Scientist: What is the target, and where does the binder sit?

Colleague: It is a KTSC domain-containing protein from Bacteroidota. Our 63-residue minibinder lays two helices against a mostly helical site that mixes charged and nonpolar side chains. All structures and binding effects here are computed, not measured.

Scientist: The target sequence is: MKRINEYRKLFGIEKEIDLKVLKKSYRDLVKEWHPDKFQEGDSKREEAEINSRKIIDGYHFLVSIAPETKAANLEAYTETINNSGIADYHHKGLLLEITFMDGSTYEYFGVTKQVYIKMVNSNTVNRFAKRMIYPKYNYRQSKKQLQEA

The starting binder is: SRRAARRLYSRAFNESSYYMDMAEALEAAGKEEDKEIIAMAKRRIDELELIMKPAMDYIVDHQ

Backbone model:
Amino acid sequence: MKRINEYRKLFGIEKEIDLKVLKKSYRDLVKEWHPDKFQEGDSKREEAEINSRKIIDGYHFLVSIAPETKAANLEAYTETINNSGIADYHHKGLLLEITFMDGSTYEYFGVTKQVYIKMVNSNTVNRFAKRMIYPKYNYRQSKKQLQEA
Amino acid sequence: SRRAARRLYSRAFNESSYYMDMAEALEAAGKEEDKEIIAMAKRRIDELELIMKPAMDYIVDHQ
């Protein structure tokens, strides 16, 4: 989970993710790296833009896995895994992404290719996921990305 | 355009900062009557974050 460790270092969070602490760190970092602090044409402006994107992406990622966020979303997640069918799935590295019929998408961490292949080759992907994925793997809800700016 | 995305990011950032300051101050005061405006501020912050992210993605993608 190198991405998680990179983001935790960026925000200075070593243990449990506390949303209040995370939000303060995030706010300080986006102020520090706001591109408007640098003149147009300055190479530091491009660096500030790249760093700002990393800070924003890291913030949203850490929020999505924070205990407080999971607790707040637990009812919706439980409804989805119990009552919605699987519409699609994708696996890359150790990340299993499941899109459900209700339109939600969840990512499961640490799912090996062997486990993924067993799921795909099972008689019923829905039943396999209920037994072998949902109770065994940490997860987050996938954040949506707005395409228009 | 990249310039439009940059303006959008800056405006969303500034407005989000305003609501963050408001929510923090009102939470520290702890008045029951402020709970609805705190909730509104937090919802607005979430909305502005949905604008900030793709705006910055566009800026970086078009450097």

In the first trial, how does changing binder Asp57 to Asn affect binding?

Colleague: Negligibly, the predictions suggest. It removes a negative charge near the target's own Asp57, but Asn only grazes that residue and target Arg53. We keep Asp.

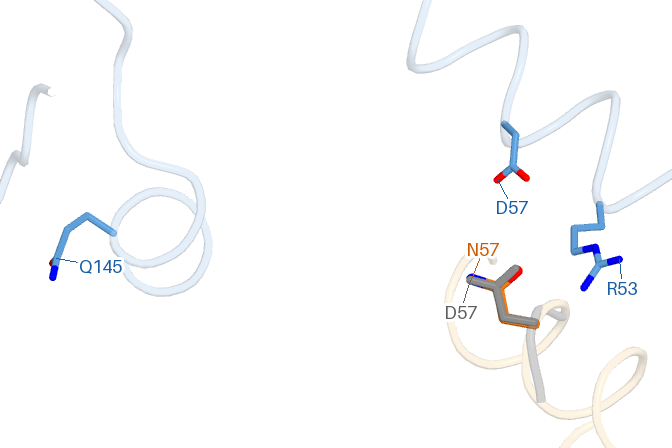
Binder Asp57 to Asn near target Arg53 and Asp57, with the old side chain gray, the new one orange and target residues blue. Here and below, any dashes link polar atoms that lie close in one sampled model; only those that persist from model to model count as bonds in the text.

Scientist: Is binding preserved, improved or reduced following Pro54 to Ala?

Colleague: Predicted to improve, so Ala is carried forward. Packing against target Leu146 disappears, while binder Arg6 gains a salt bridge to target Glu49. Proline disrupts helical hydrogen bonding, so its removal may steady the second helix.

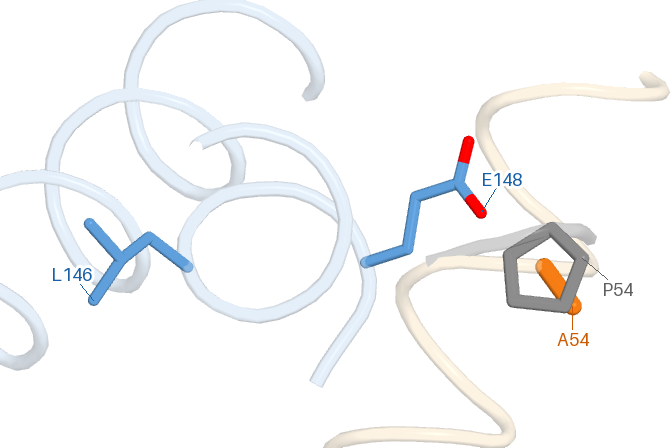
Binder Pro54 to Ala near target Leu146 and Glu148.

Scientist: Should Leu26 to Ala bind worse than the best design so far?

Colleague: No, it is expected to bind better, and we keep it. Neither side chain makes lasting target contact from this first-helix position. Binder Glu49 regains a hydrogen bond to target Tyr26, but the contacts offer no direct explanation.

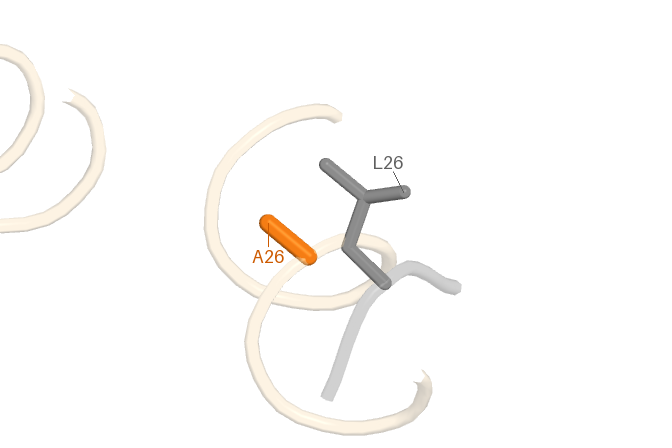
Binder Leu26 to Ala, with no target residue close enough to draw.

Scientist: How would you describe the impact of Ser10 to Ala?

Colleague: Negligible, as modelled, so Ser stays. Its hydrogen bond from the first helix to target Asp36 is lost and seems dispensable. Meanwhile, binder Glu49 trades its hydrogen bond to target Tyr26 for a salt bridge to target Lys23.

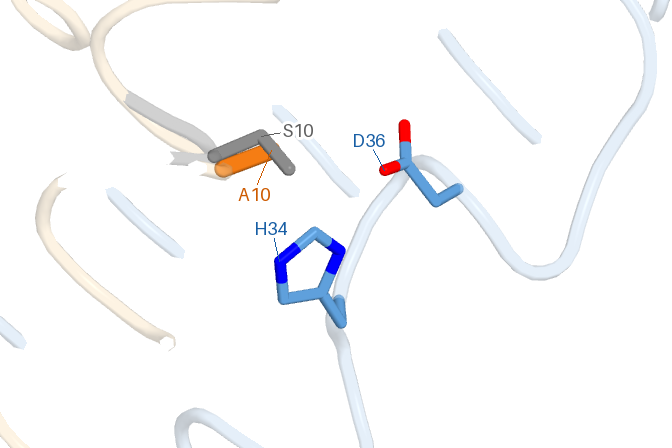
Binder Ser10 to Ala near target His34 and Asp36.

Scientist: What happens to binding following Val60 to Tyr?

Colleague: It is predicted to fall sharply. Val, on the second helix, nestles against target Glu49, Ile50 and Arg53. The large ring may not fit there, though this variant cannot be placed reliably. Val stays.

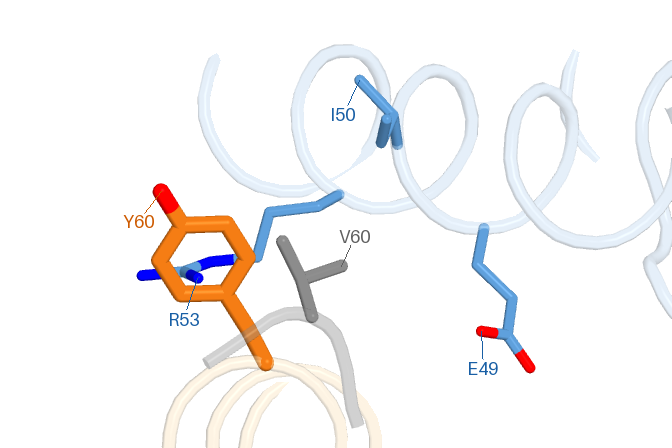
Binder Val60 to Tyr near target Glu49, Ile50 and Arg53.

Scientist: Would Ser16 to Tyr weaken binding?

Colleague: No, predicted binding improves, and Tyr joins the best design so far. Ser makes no lasting contact, whereas Tyr reaches from the first helix to target Tyr26 and Arg27, plausibly burying more surface. Binder Glu49 also leaves target Tyr26, forming a salt bridge with target Lys23 and a hydrogen bond with target Tyr59.

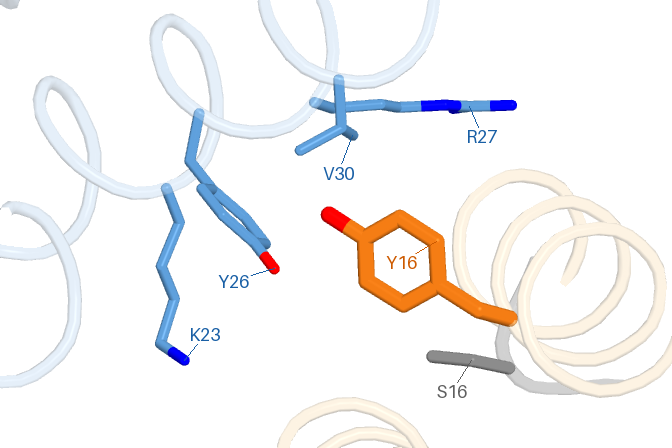
Binder Ser16 to Tyr near target Lys23, Tyr26, Arg27 and Val30.

Scientist: What is the impact of Ile51 to Val?

Colleague: Little is predicted. Neither residue engages the target steadily from this second-helix position, which may be why losing one carbon is tolerated. We retain Ile.

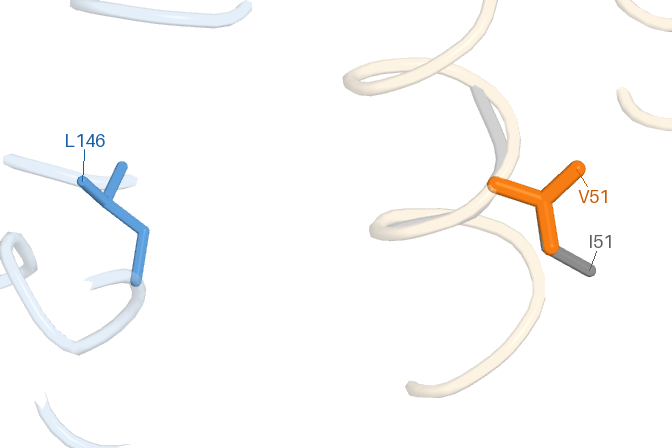
Binder Ile51 to Val near target Leu146.

Scientist: Does Ile37 to Thr preserve, improve or reduce binding?

Colleague: It preserves predicted binding. Both residues lack stable target contacts. Further along the second helix, binder Leu50 picks up packing against target Leu146, without evident benefit. Ile stays.

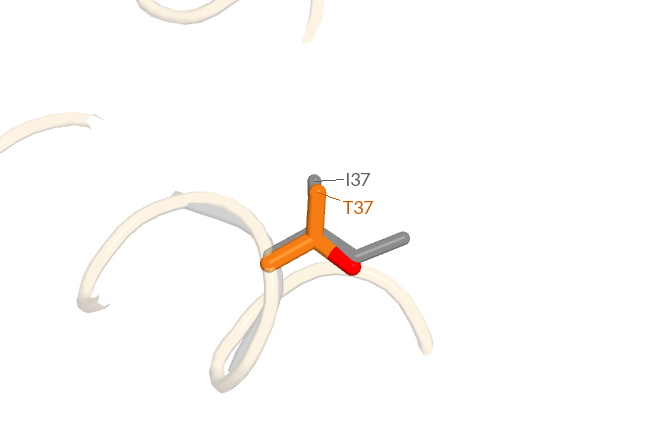
Binder Ile37 to Thr, with no target residue near enough to show.

Scientist: On the best design so far, should Asp57 to Asn now bind worse?

Colleague: No, it is again predicted to bind about the same. Binder Asp57 now forms a salt bridge with target Arg53 while lying near target Asp57. Asn removes attraction and repulsion together, which may cancel out. Binder Lys53 also loses its salt bridge to target Asp57. We keep Asp.

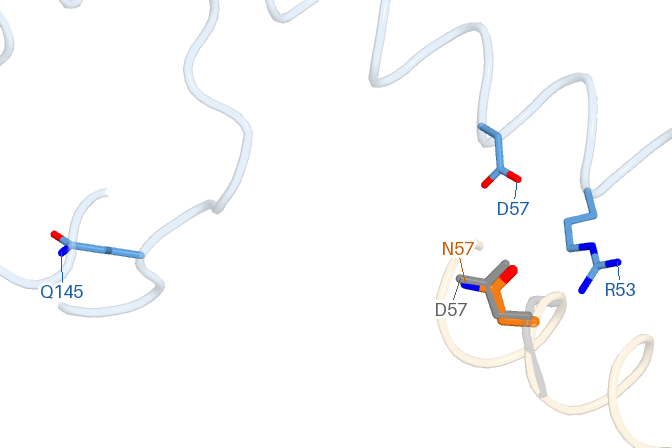
Binder Asp57 to Asn near target Arg53, Asp57 and Gln145.

Scientist: How would you describe the effect of Ser10 to Asn?

Colleague: Negligible in the predictions. The amide hydrogen-bonds to target Asp36, as the hydroxyl does. Since Ala is also tolerated, this position seems undemanding. Ser remains.

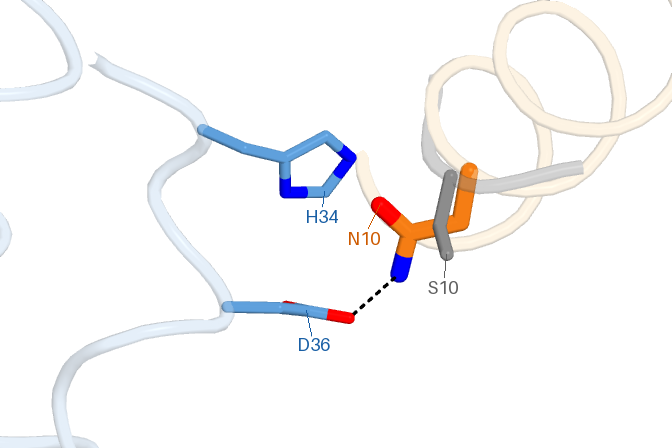
Binder Ser10 to Asn near target His34 and Asp36.

Scientist: How does binding fare following Phe13 to Lys?

Colleague: It is predicted to be greatly reduced, so Phe stays. Its ring extends from the first helix onto target Val30, Lys31 and His34. The Lys variant has no dependable modelled arrangement, but a flexible, positive side chain probably suits that surface poorly, especially beside target Lys31.

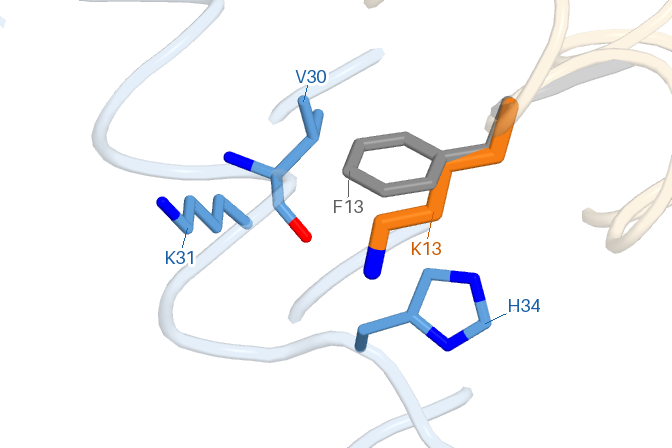
Binder Phe13 to Lys, overlaid on the earlier design's pose, near target Val30, Lys31 and His34.

Scientist: Should the Tyr9 to Met variant bind worse?

Colleague: Yes, that is the prediction. Tyr, a helical turn from binder Phe13, rests against target His34 and Ile56. Met only brushes those residues and target Val30, suggesting that a slender chain cannot replace the broad ring. We keep Tyr.

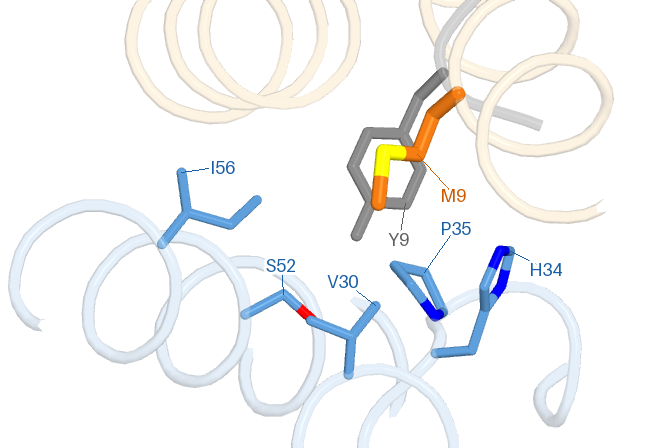
Binder Tyr9 to Met near target Val30, His34 and Ile56.

Scientist: What impact does Arg6 to His have?

Colleague: Hardly any is expected. Arg, early in the first helix, forms salt bridges with target Glu40 and Glu49 but lies near the positive target Arg45. His instead hydrogen-bonds to target Arg45 and Glu49 and touches target Pro35. Binder Arg2 gains a salt bridge to target Glu49, while binder Val60 and Gln63 lose some packing. These exchanges may balance, and Arg stays.

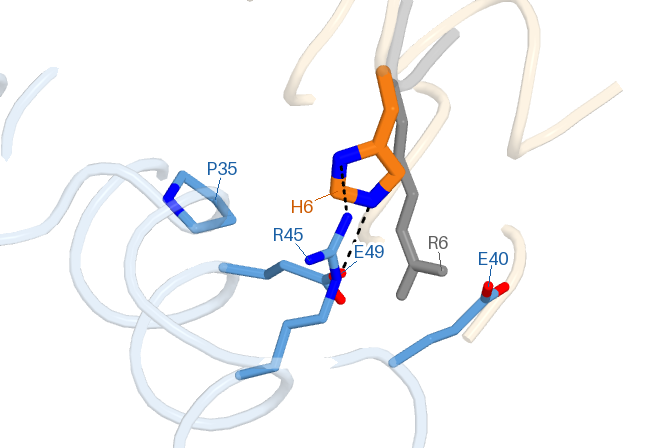
Binder Arg6 to His near target Pro35, Glu40, Arg45 and Glu49.

Scientist: Is binding preserved, improved or reduced with Arg2 to Tyr?

Colleague: Preserved, as computed. Arg only skims target Glu46, whereas Tyr lies against target Glu49 and hydrogen-bonds to it. Binder Arg6 also gains a salt bridge to target Asp36. Added contacts at this end of the helix apparently count for little, so we retain Arg.

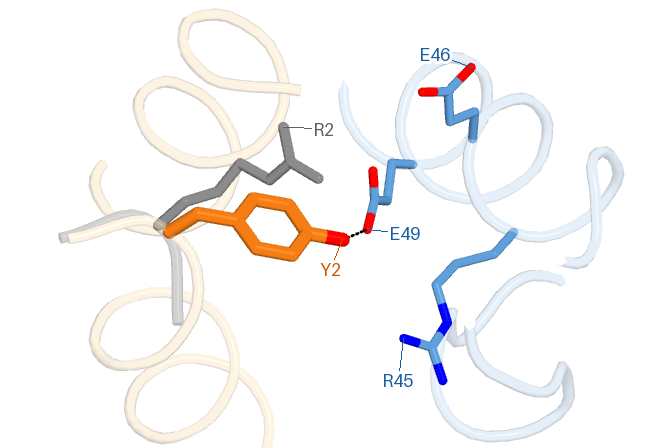
Binder Arg2 to Tyr near target Arg45, Glu46 and Glu49.

Scientist: Would Ala54 to Gly bind worse than the best design so far?

Colleague: No, similar binding is predicted, and Ala stays. Neither holds a target contact. Gly favors helices less than Ala does, so the earlier gain may owe more to removing Pro than to adding Ala.

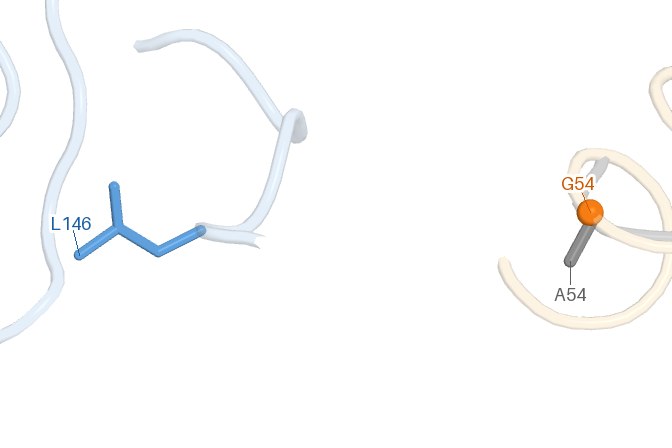
Binder Ala54 to Gly near target Leu146.

Scientist: How would you describe the impact of Tyr9 to Phe?

Colleague: Negligible, by prediction. Phe keeps the packing against target His34 and Ile56 and adds target Val30, while binder Met52 gains contact with target Tyr26. Taken with the Met replacement, this suggests the ring matters more than the hydroxyl. Tyr remains.

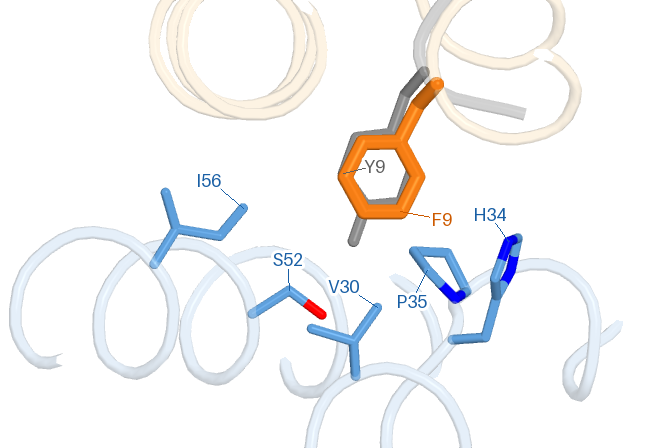
Binder Tyr9 to Phe near target Val30, His34 and Ile56.

Scientist: What becomes of binding following Lys53 to Asn?

Colleague: A large reduction is predicted, so Lys stays. From the second helix, both residues touch target Ile56 and His60, but only Lys forms a salt bridge with target Asp57. That bridge also vanishes, harmlessly, with binder Asp57 to Asn. Perhaps Lys is needed to offset the two facing aspartates, or its length and helix preference matter too.

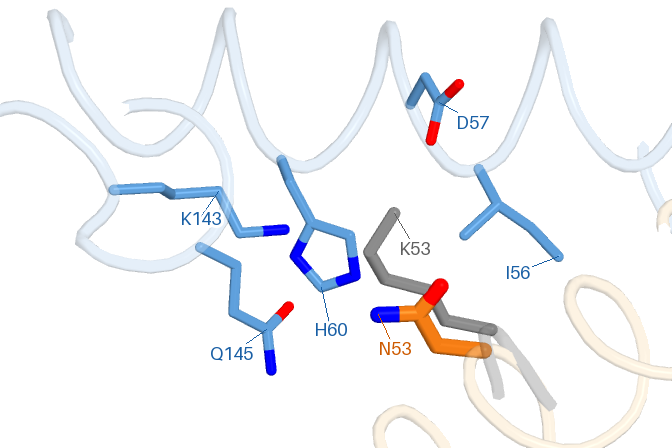
Binder Lys53 to Asn near target Ile56, Asp57 and His60.

Scientist: Should Asp46 to Ala weaken binding?

Colleague: No, it is expected to stay about the same. Ala gives up a salt bridge from the second helix to target Lys23, possibly at little cost because binder Glu49 also pairs with that lysine. We keep Asp.

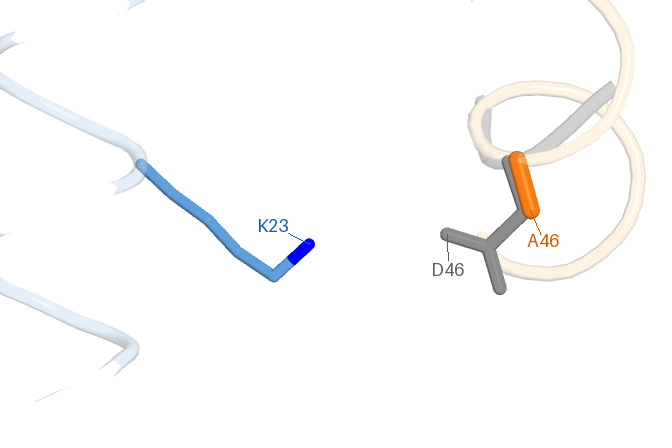
Binder Asp46 to Ala near target Lys23.

Scientist: Which design is best overall?

Colleague: The one combining Pro54 to Ala, Leu26 to Ala and Ser16 to Tyr. It is predicted to bind far better than the start, with a confidently modelled interface.

Its sequence is: SRRAARRLYSRAFNEYSYYMDMAEAAEAAGKEEDKEIIAMAKRRIDELELIMKAAMDYIVDHQ

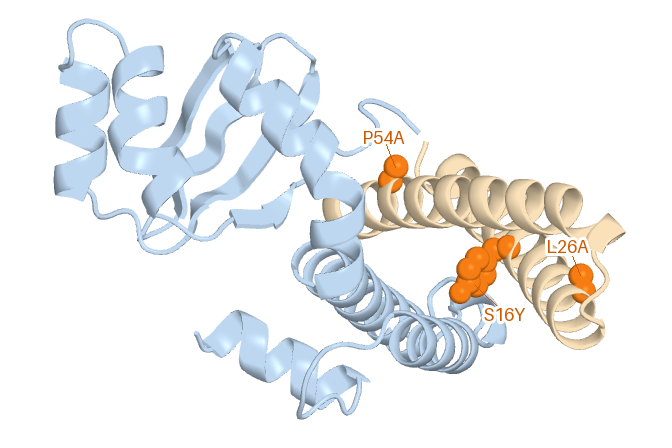
The final complex, with the target pale blue, the binder pale orange and side chains that differ from the start as orange spheres.

Scientist: So what does this target want from a binder?

Colleague: The predictions favor a row of aromatic rings on the binder's first helix: Tyr or Phe at 9 against target His34 and Ile56, Phe13 against target Val30, Lys31 and His34, and Tyr16 against target Tyr26 and Arg27. On the second helix, they favor a long, positive Lys53 near target Asp57 and a compact Val60 against target Ile50.

Away from direct contact, they favor Ala or Gly at binder position 54 and, for unclear reasons, Ala at 26. The polar binder positions 2, 6, 10, 46 and 57 tolerate the single replacements tried. The predictions argue against losing the ring at 9, putting Lys at 13 or Asn at 53, leaving Pro at 54, or placing a bulky Tyr at 60.